User: The target is an aminoglycoside phosphotransferase domain-containing protein from Streptomyces: MDASVEQLLVQLHLGSLDASEVFSYPGRNDNWSGVTDTGNAVFVKRLKGNPKESLKRYQRLMSFERLMDRGQSPFPRPEFLGGDEEQRLLVFGMLDDIRSGSELAAEEEFTEATSAEAGRTVAALHRLPFLPEDFPEPDPHPYPPVEDLRSLPLEHYVNATGAFIQGWGLLQRDTALLDGLERLRATEADVAHVPIHGDLRLDQFLATDSALYVNDWEEFRLGDPARDVGAYVGEWLHRAVLRIPSQEADDAFSATLTHEEVVARGSEELTRVLPLIAAFHRGYREGGGPDDDGLVVRATSYAGWHLIDRLIASTKENGRLSAIVRAAAGIGRTALLDPRSFVSTVGLGEAA

The starting design is a 90-residue minibinder: GKLTKEEQEELNMKQIEQLIKEVKENHPEYEEVAKEKLKEAKENGEELTAANLIKYLARYAKEKGDYEFFLFLAEFALRLILFNIRVKRN

Where do they meet?

Model: The binder's fourth helix lies along a largely hydrophobic, helical surface that includes target Val241, Val262, Leu270, Leu274 and Ile331, with Arg326 at one edge. Its third helix meets target His259 and the loop before it. Residues numbered up to 90 are the binder's, and higher ones are the target's. All structures and outcomes here come from computational prediction, with no binding measured experimentally.

User: What does A51N/Y67E do?

Model: Binder Ala51 only grazes target His259, and Tyr67 rests on Ser254. The variant ranks higher and becomes the working design. Asn51 hydrogen-bonds to His259, while Glu67 has no steady partner. The new polar contact may help, but the substitutions arrive together, so neither can take the credit.

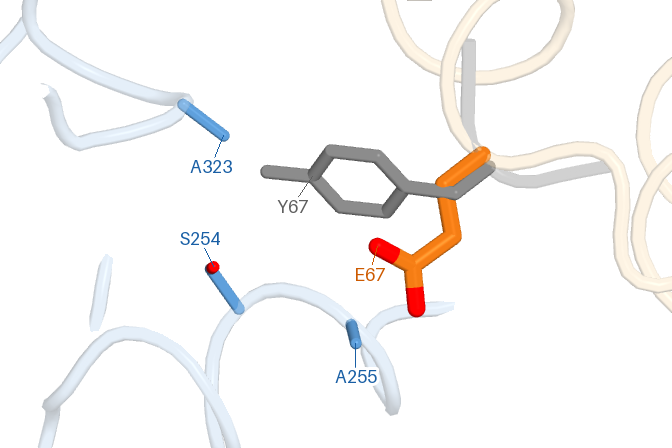
Y67E near target Ser254, Ala255 and Ala323, with the old side chain gray, the new one orange and the target's residues blue. Each close-up shows one of several predicted models, with close polar atoms joined by dashes; some don't hold up in repeat predictions, and the text doesn't count them.

User: And L82F?

Model: Binder Leu82 sits against target Leu270, Leu274 and Thr345. This design ranks lower. Phe82 reaches Leu237, Ile331 and Phe342 but leaves Leu274, while binder Ile81 loses Leu270 and Ile85 loses Thr271. The ring probably crowds its neighbours out of position.

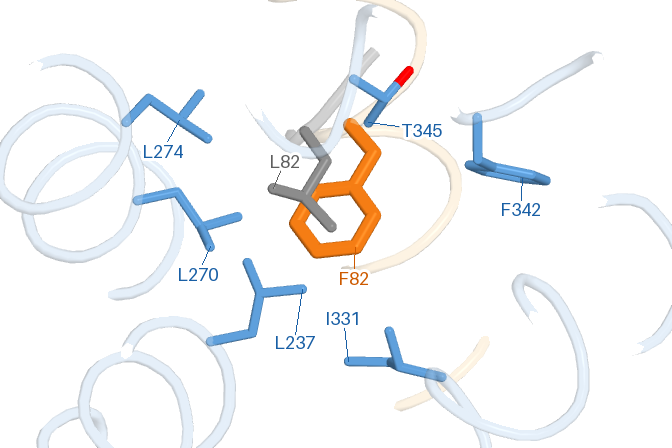
L82F among target Leu237, Leu270, Leu274, Ile331, Phe342 and Thr345.

User: How does L78R fare?

Model: Binder Leu78 nestles among target Val241, Ile244, Val262 and Ile331. With arginine there, the design ranks far lower. It has no reliable predicted placement on the target, so new contacts cannot be read. Burying a long, charged side chain among hydrocarbons is costly, which is the likely cause.

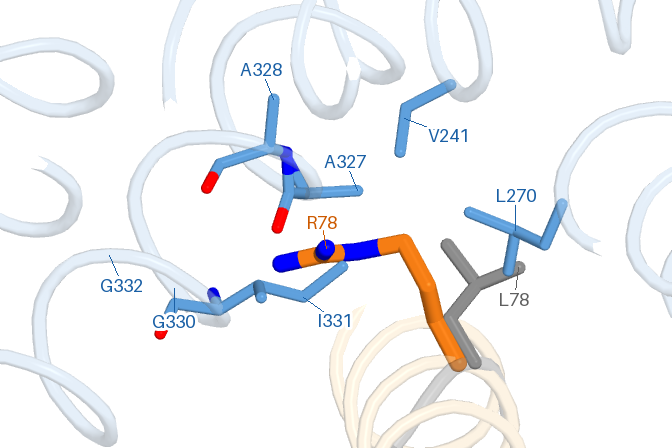
L78R laid onto the earlier design's pose, near target Val241, Leu270, Ala327 and Ile331.

User: What about I54P/K55F/I85Y?

Model: Binder Ile54 touches target His259, Lys55 touches His259 and Glu260, and Ile85 lies on Leu270, Thr271 and Leu274. The combination ranks far lower. Pro54 keeps His259, Phe55 keeps only Glu260, Tyr85 loses Leu270, and Asn51's hydrogen bonds disappear. Proline may strain the third helix, phenylalanine removes a positive charge beside a glutamate, and tyrosine may be too bulky. Any of these could contribute.

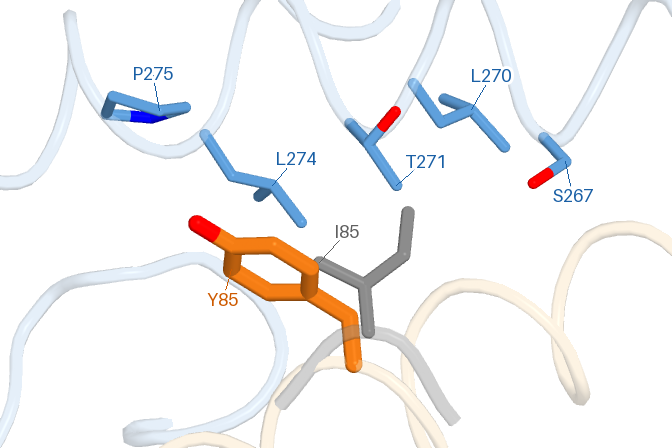
I85Y beside target Ser267, Leu270, Thr271, Leu274 and Pro275.

User: What happens with L71V?

Model: Binder Leu71 contacts target Ala323, Arg326 and Ala327. The substitution ranks higher, so the working design takes it on. Val71 keeps Ala323 and Arg326 and gives up Ala327. A shorter side chain may sit more comfortably against this helix, though no new contact explains the gain.

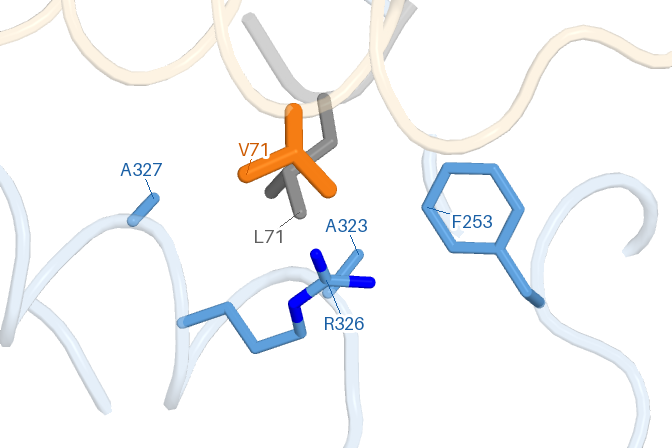
L71V facing target Phe253, Ala323, Arg326 and Ala327.

User: And F70M/F83W?

Model: Binder Phe70 lies against Phe253, Leu257 and Thr258 in the target's loop, while Phe83 just brushes Thr345. The pair ranks lower. Neither Met70 nor Trp83 makes a steady contact, and binder Lys62 loses its hydrogen bond to the Leu257 backbone. Losing the ring that braces the loop is a plausible cause, although Trp83 may share the blame.

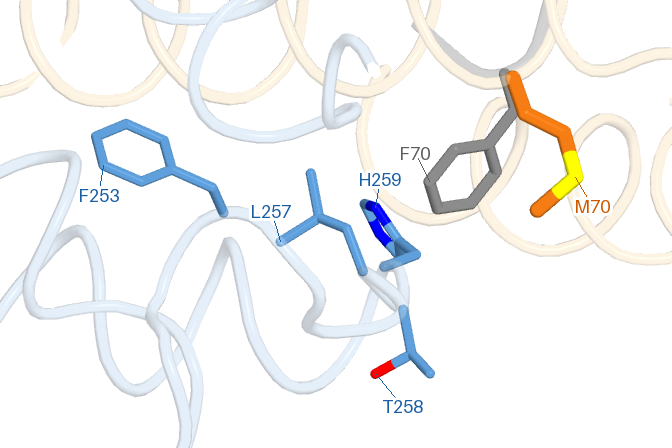
F70M by target Phe253, Leu257, Thr258 and His259.

User: Where does R79Q/R86K land?

Model: Binder Arg79 rests on target Thr334 and Phe342, and Arg86 on Ser344. It ranks lower than the working design. Gln79 hydrogen-bonds to Thr334 but no longer reaches Phe342, and Lys86 still touches Ser344. Arginine's reach and broad, flat tip may suit this edge better, at one position or both.

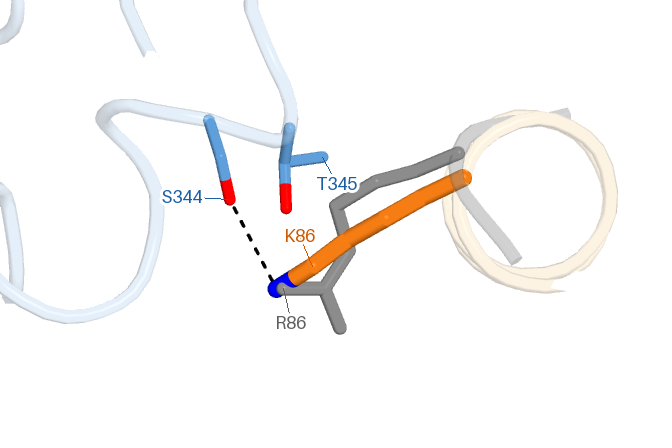
R86K next to target Ser344 and Thr345.

User: What comes of I54G/E75S?

Model: Binder Ile54 leans on target His259, and Glu75 on Gly330. This variant ranks higher, and both substitutions are carried forward. Gly54 hardly meets His259, while Ser75 touches Ala327 and Gly330 and hydrogen-bonds to the Ala327 backbone. Binder Ala74 also gains Val262, and Leu78 picks up Ile244. Smaller side chains may let the helices settle closer. Asn51's hydrogen bonds vanish here too, so they appear dispensable.

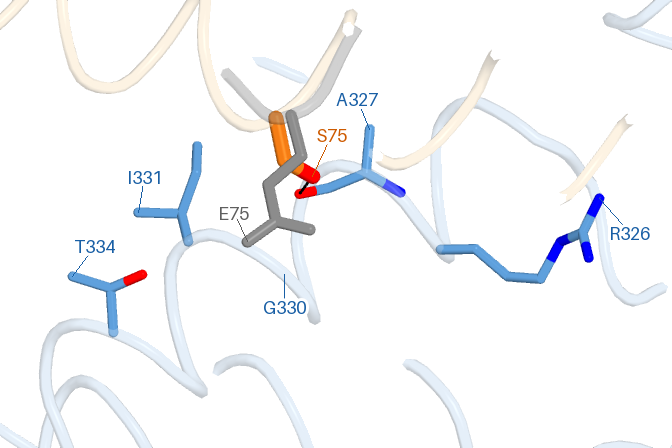
E75S alongside target Arg326, Ala327, Gly330, Ile331 and Thr334.

User: And F83V?

Model: Binder Phe83 has only a glancing contact with target Thr345. The ranking is about the same, and the working design keeps phenylalanine. Val83 skims Thr345 in much the same way, suggesting that this position adds little to the interface.

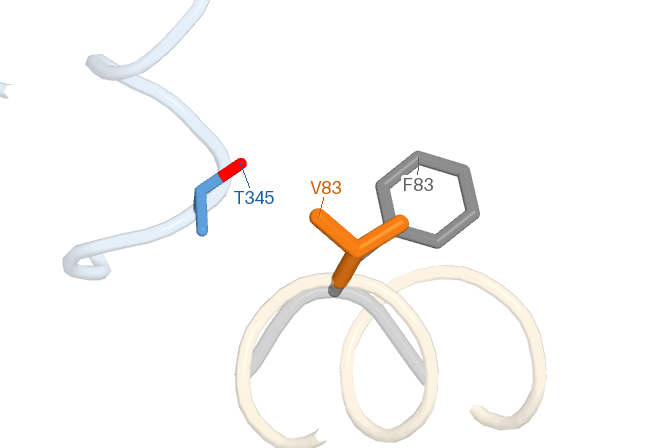
F83V near target Thr345.

User: What does F70L/V71E do?

Model: Binder Phe70 contacts target Phe253, Leu257 and Thr258, and Val71 contacts Ala323 and Arg326. Together these substitutions rank far lower. Glu71 forms a salt bridge with Arg326 but leaves Ala323, and Leu70 has no steady partner. Binder Lys62 again loses its bond to Leu257, and Arg59 loses its salt bridge with Glu260. Both replacements of Phe70 thus coincide with a looser hold on the loop, though a charge at the closely packed position 71 may also hurt.

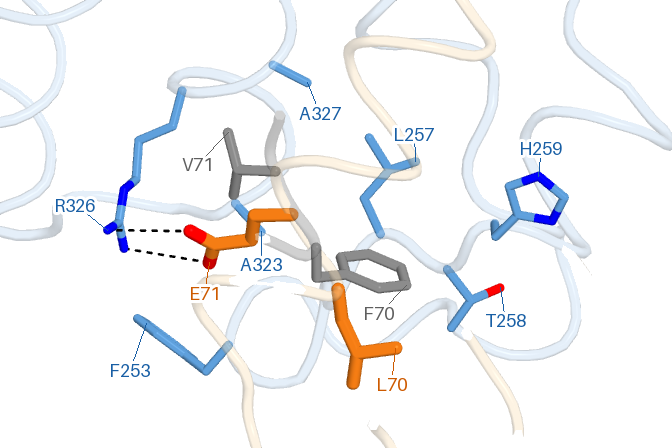
V71E and F70L near target Phe253, Leu257, Thr258, Ala323 and Arg326.

User: How about K62R/E68Q?

Model: Binder Lys62 touches target Phe253 and hydrogen-bonds to the backbone of Ser254 and Leu257, while Glu68 forms a salt bridge with Arg326. The design ranks about level, and neither substitution is kept. Arg62 preserves those backbone bonds and rests on Ala255, while Gln68 scarcely reaches Arg326. Either positive side chain seems to suit the loop, and the salt bridge looks expendable, unless opposing effects cancel.

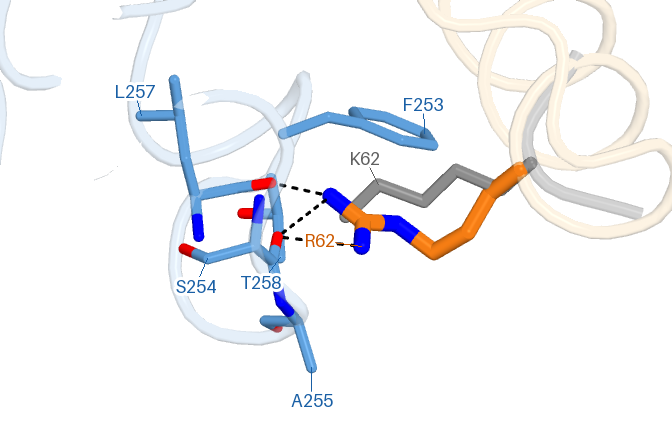
K62R against target Phe253, Ser254, Ala255, Leu257 and Thr258.

User: And R59K/E68K/L82F?

Model: Binder Arg59 pairs with target Glu260, and Glu68 with Arg326, while Leu82 contacts Leu237, Leu270, Leu274 and Thr345. This set ranks far lower. Both salt bridges go, with Lys68 now bringing a like charge near Arg326. Phe82 again trades Leu274 for Ile331 and Phe342, while binder Phe70 slips off Leu257 and Thr258, and Leu78 off Val241. L82F ranks lower on its own, and the lysines probably add to the damage.

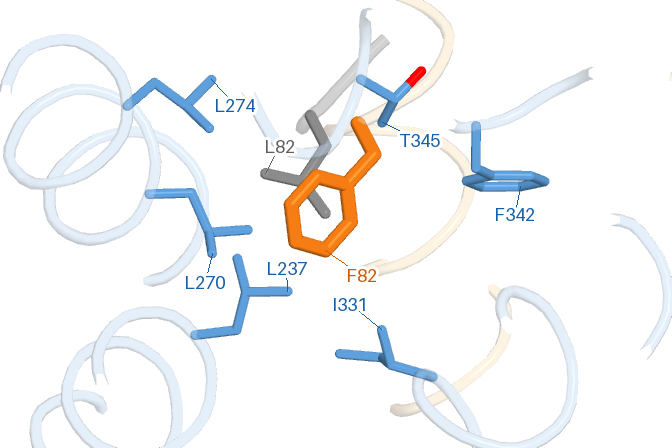
L82F surrounded by target Leu237, Leu270, Leu274, Ile331, Phe342 and Thr345.

User: What about L48P/A74I/I81V?

Model: Binder Leu48 is in a loop with no steady target contact, Ala74 touches target Val262, and Ile81 lies along Val263, Gly266, Ser267 and Leu270. The variant ranks higher and becomes the working design. Pro48 stays clear of the target, Ile74 spans Val262 and Ala327, and Val81 gives up only Gly266. Binder Ala77 gains His259, while Phe70 loses Thr258. Filling space at 74 while trimming 81 may improve the fit, but their effects cannot be separated from each other or from the proline's.

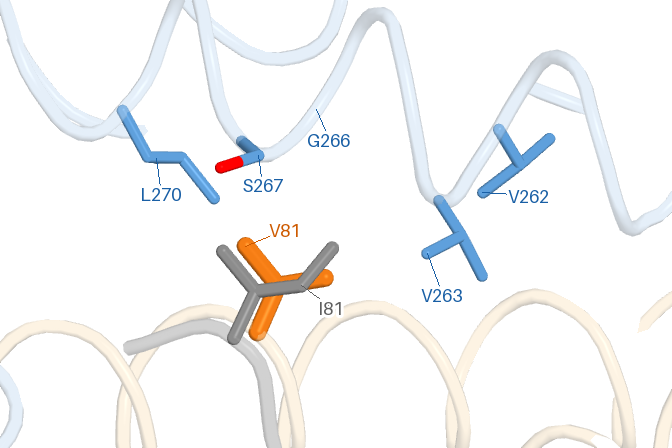
I81V along target Val262, Val263, Gly266, Ser267 and Leu270.

User: Which design is best overall?

Model: That one, which carries L48P/A51N/I54G/Y67E/L71V/A74I/E75S/I81V. It ranks far higher than the start, and its interface is predicted with confidence. In it, binder Asn51 rests on target Val263, and Glu67 now forms a salt bridge with Arg326 and a hydrogen bond to the Phe253 backbone.

Its sequence is: GKLTKEEQEELNMKQIEQLIKEVKENHPEYEEVAKEKLKEAKENGEEPTANNLGKYLARYAKEKGDEEFFVFLISFALRLVLFNIRVKRN

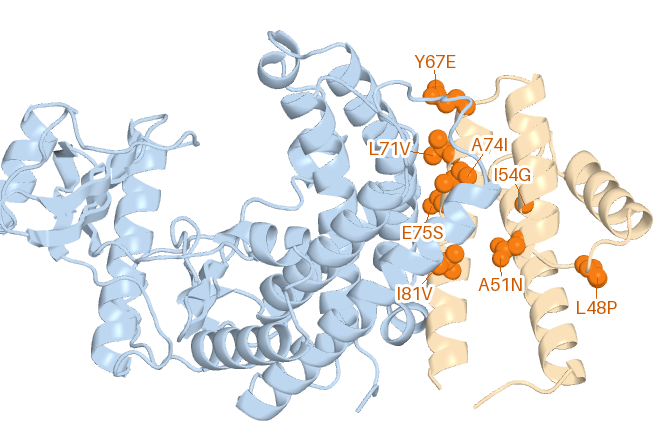
The whole final complex, with the target pale blue, the binder pale orange and the side chains that differ from the start as orange spheres.

User: So what does this target want from a binder?

Model: The predictions favor a helix with a closely fitted aliphatic face. Leu78 fills the hydrophobic patch around target Val241 and Ile331, and Leu82 and Ile85 cover Leu270 and Leu274. Valine suits binder position 71, while Ile74, Ser75 and Val81 are favored as parts of combinations.

Around that core, the better designs keep Phe70 against the target's loop, a positive side chain at 62 for the loop's backbone, Arg59 opposite Glu260, acidic residues near Arg326, and arginines at 79 and 86. Position 83 seems tolerant.

The clearest things to avoid are a charge at 78 and an aromatic ring at 82. On evidence from combined substitutions only, the predictions also disfavor replacing Phe70, or placing glutamate at 71, lysine at 68, proline at 54, or aromatic rings at 55 and 85.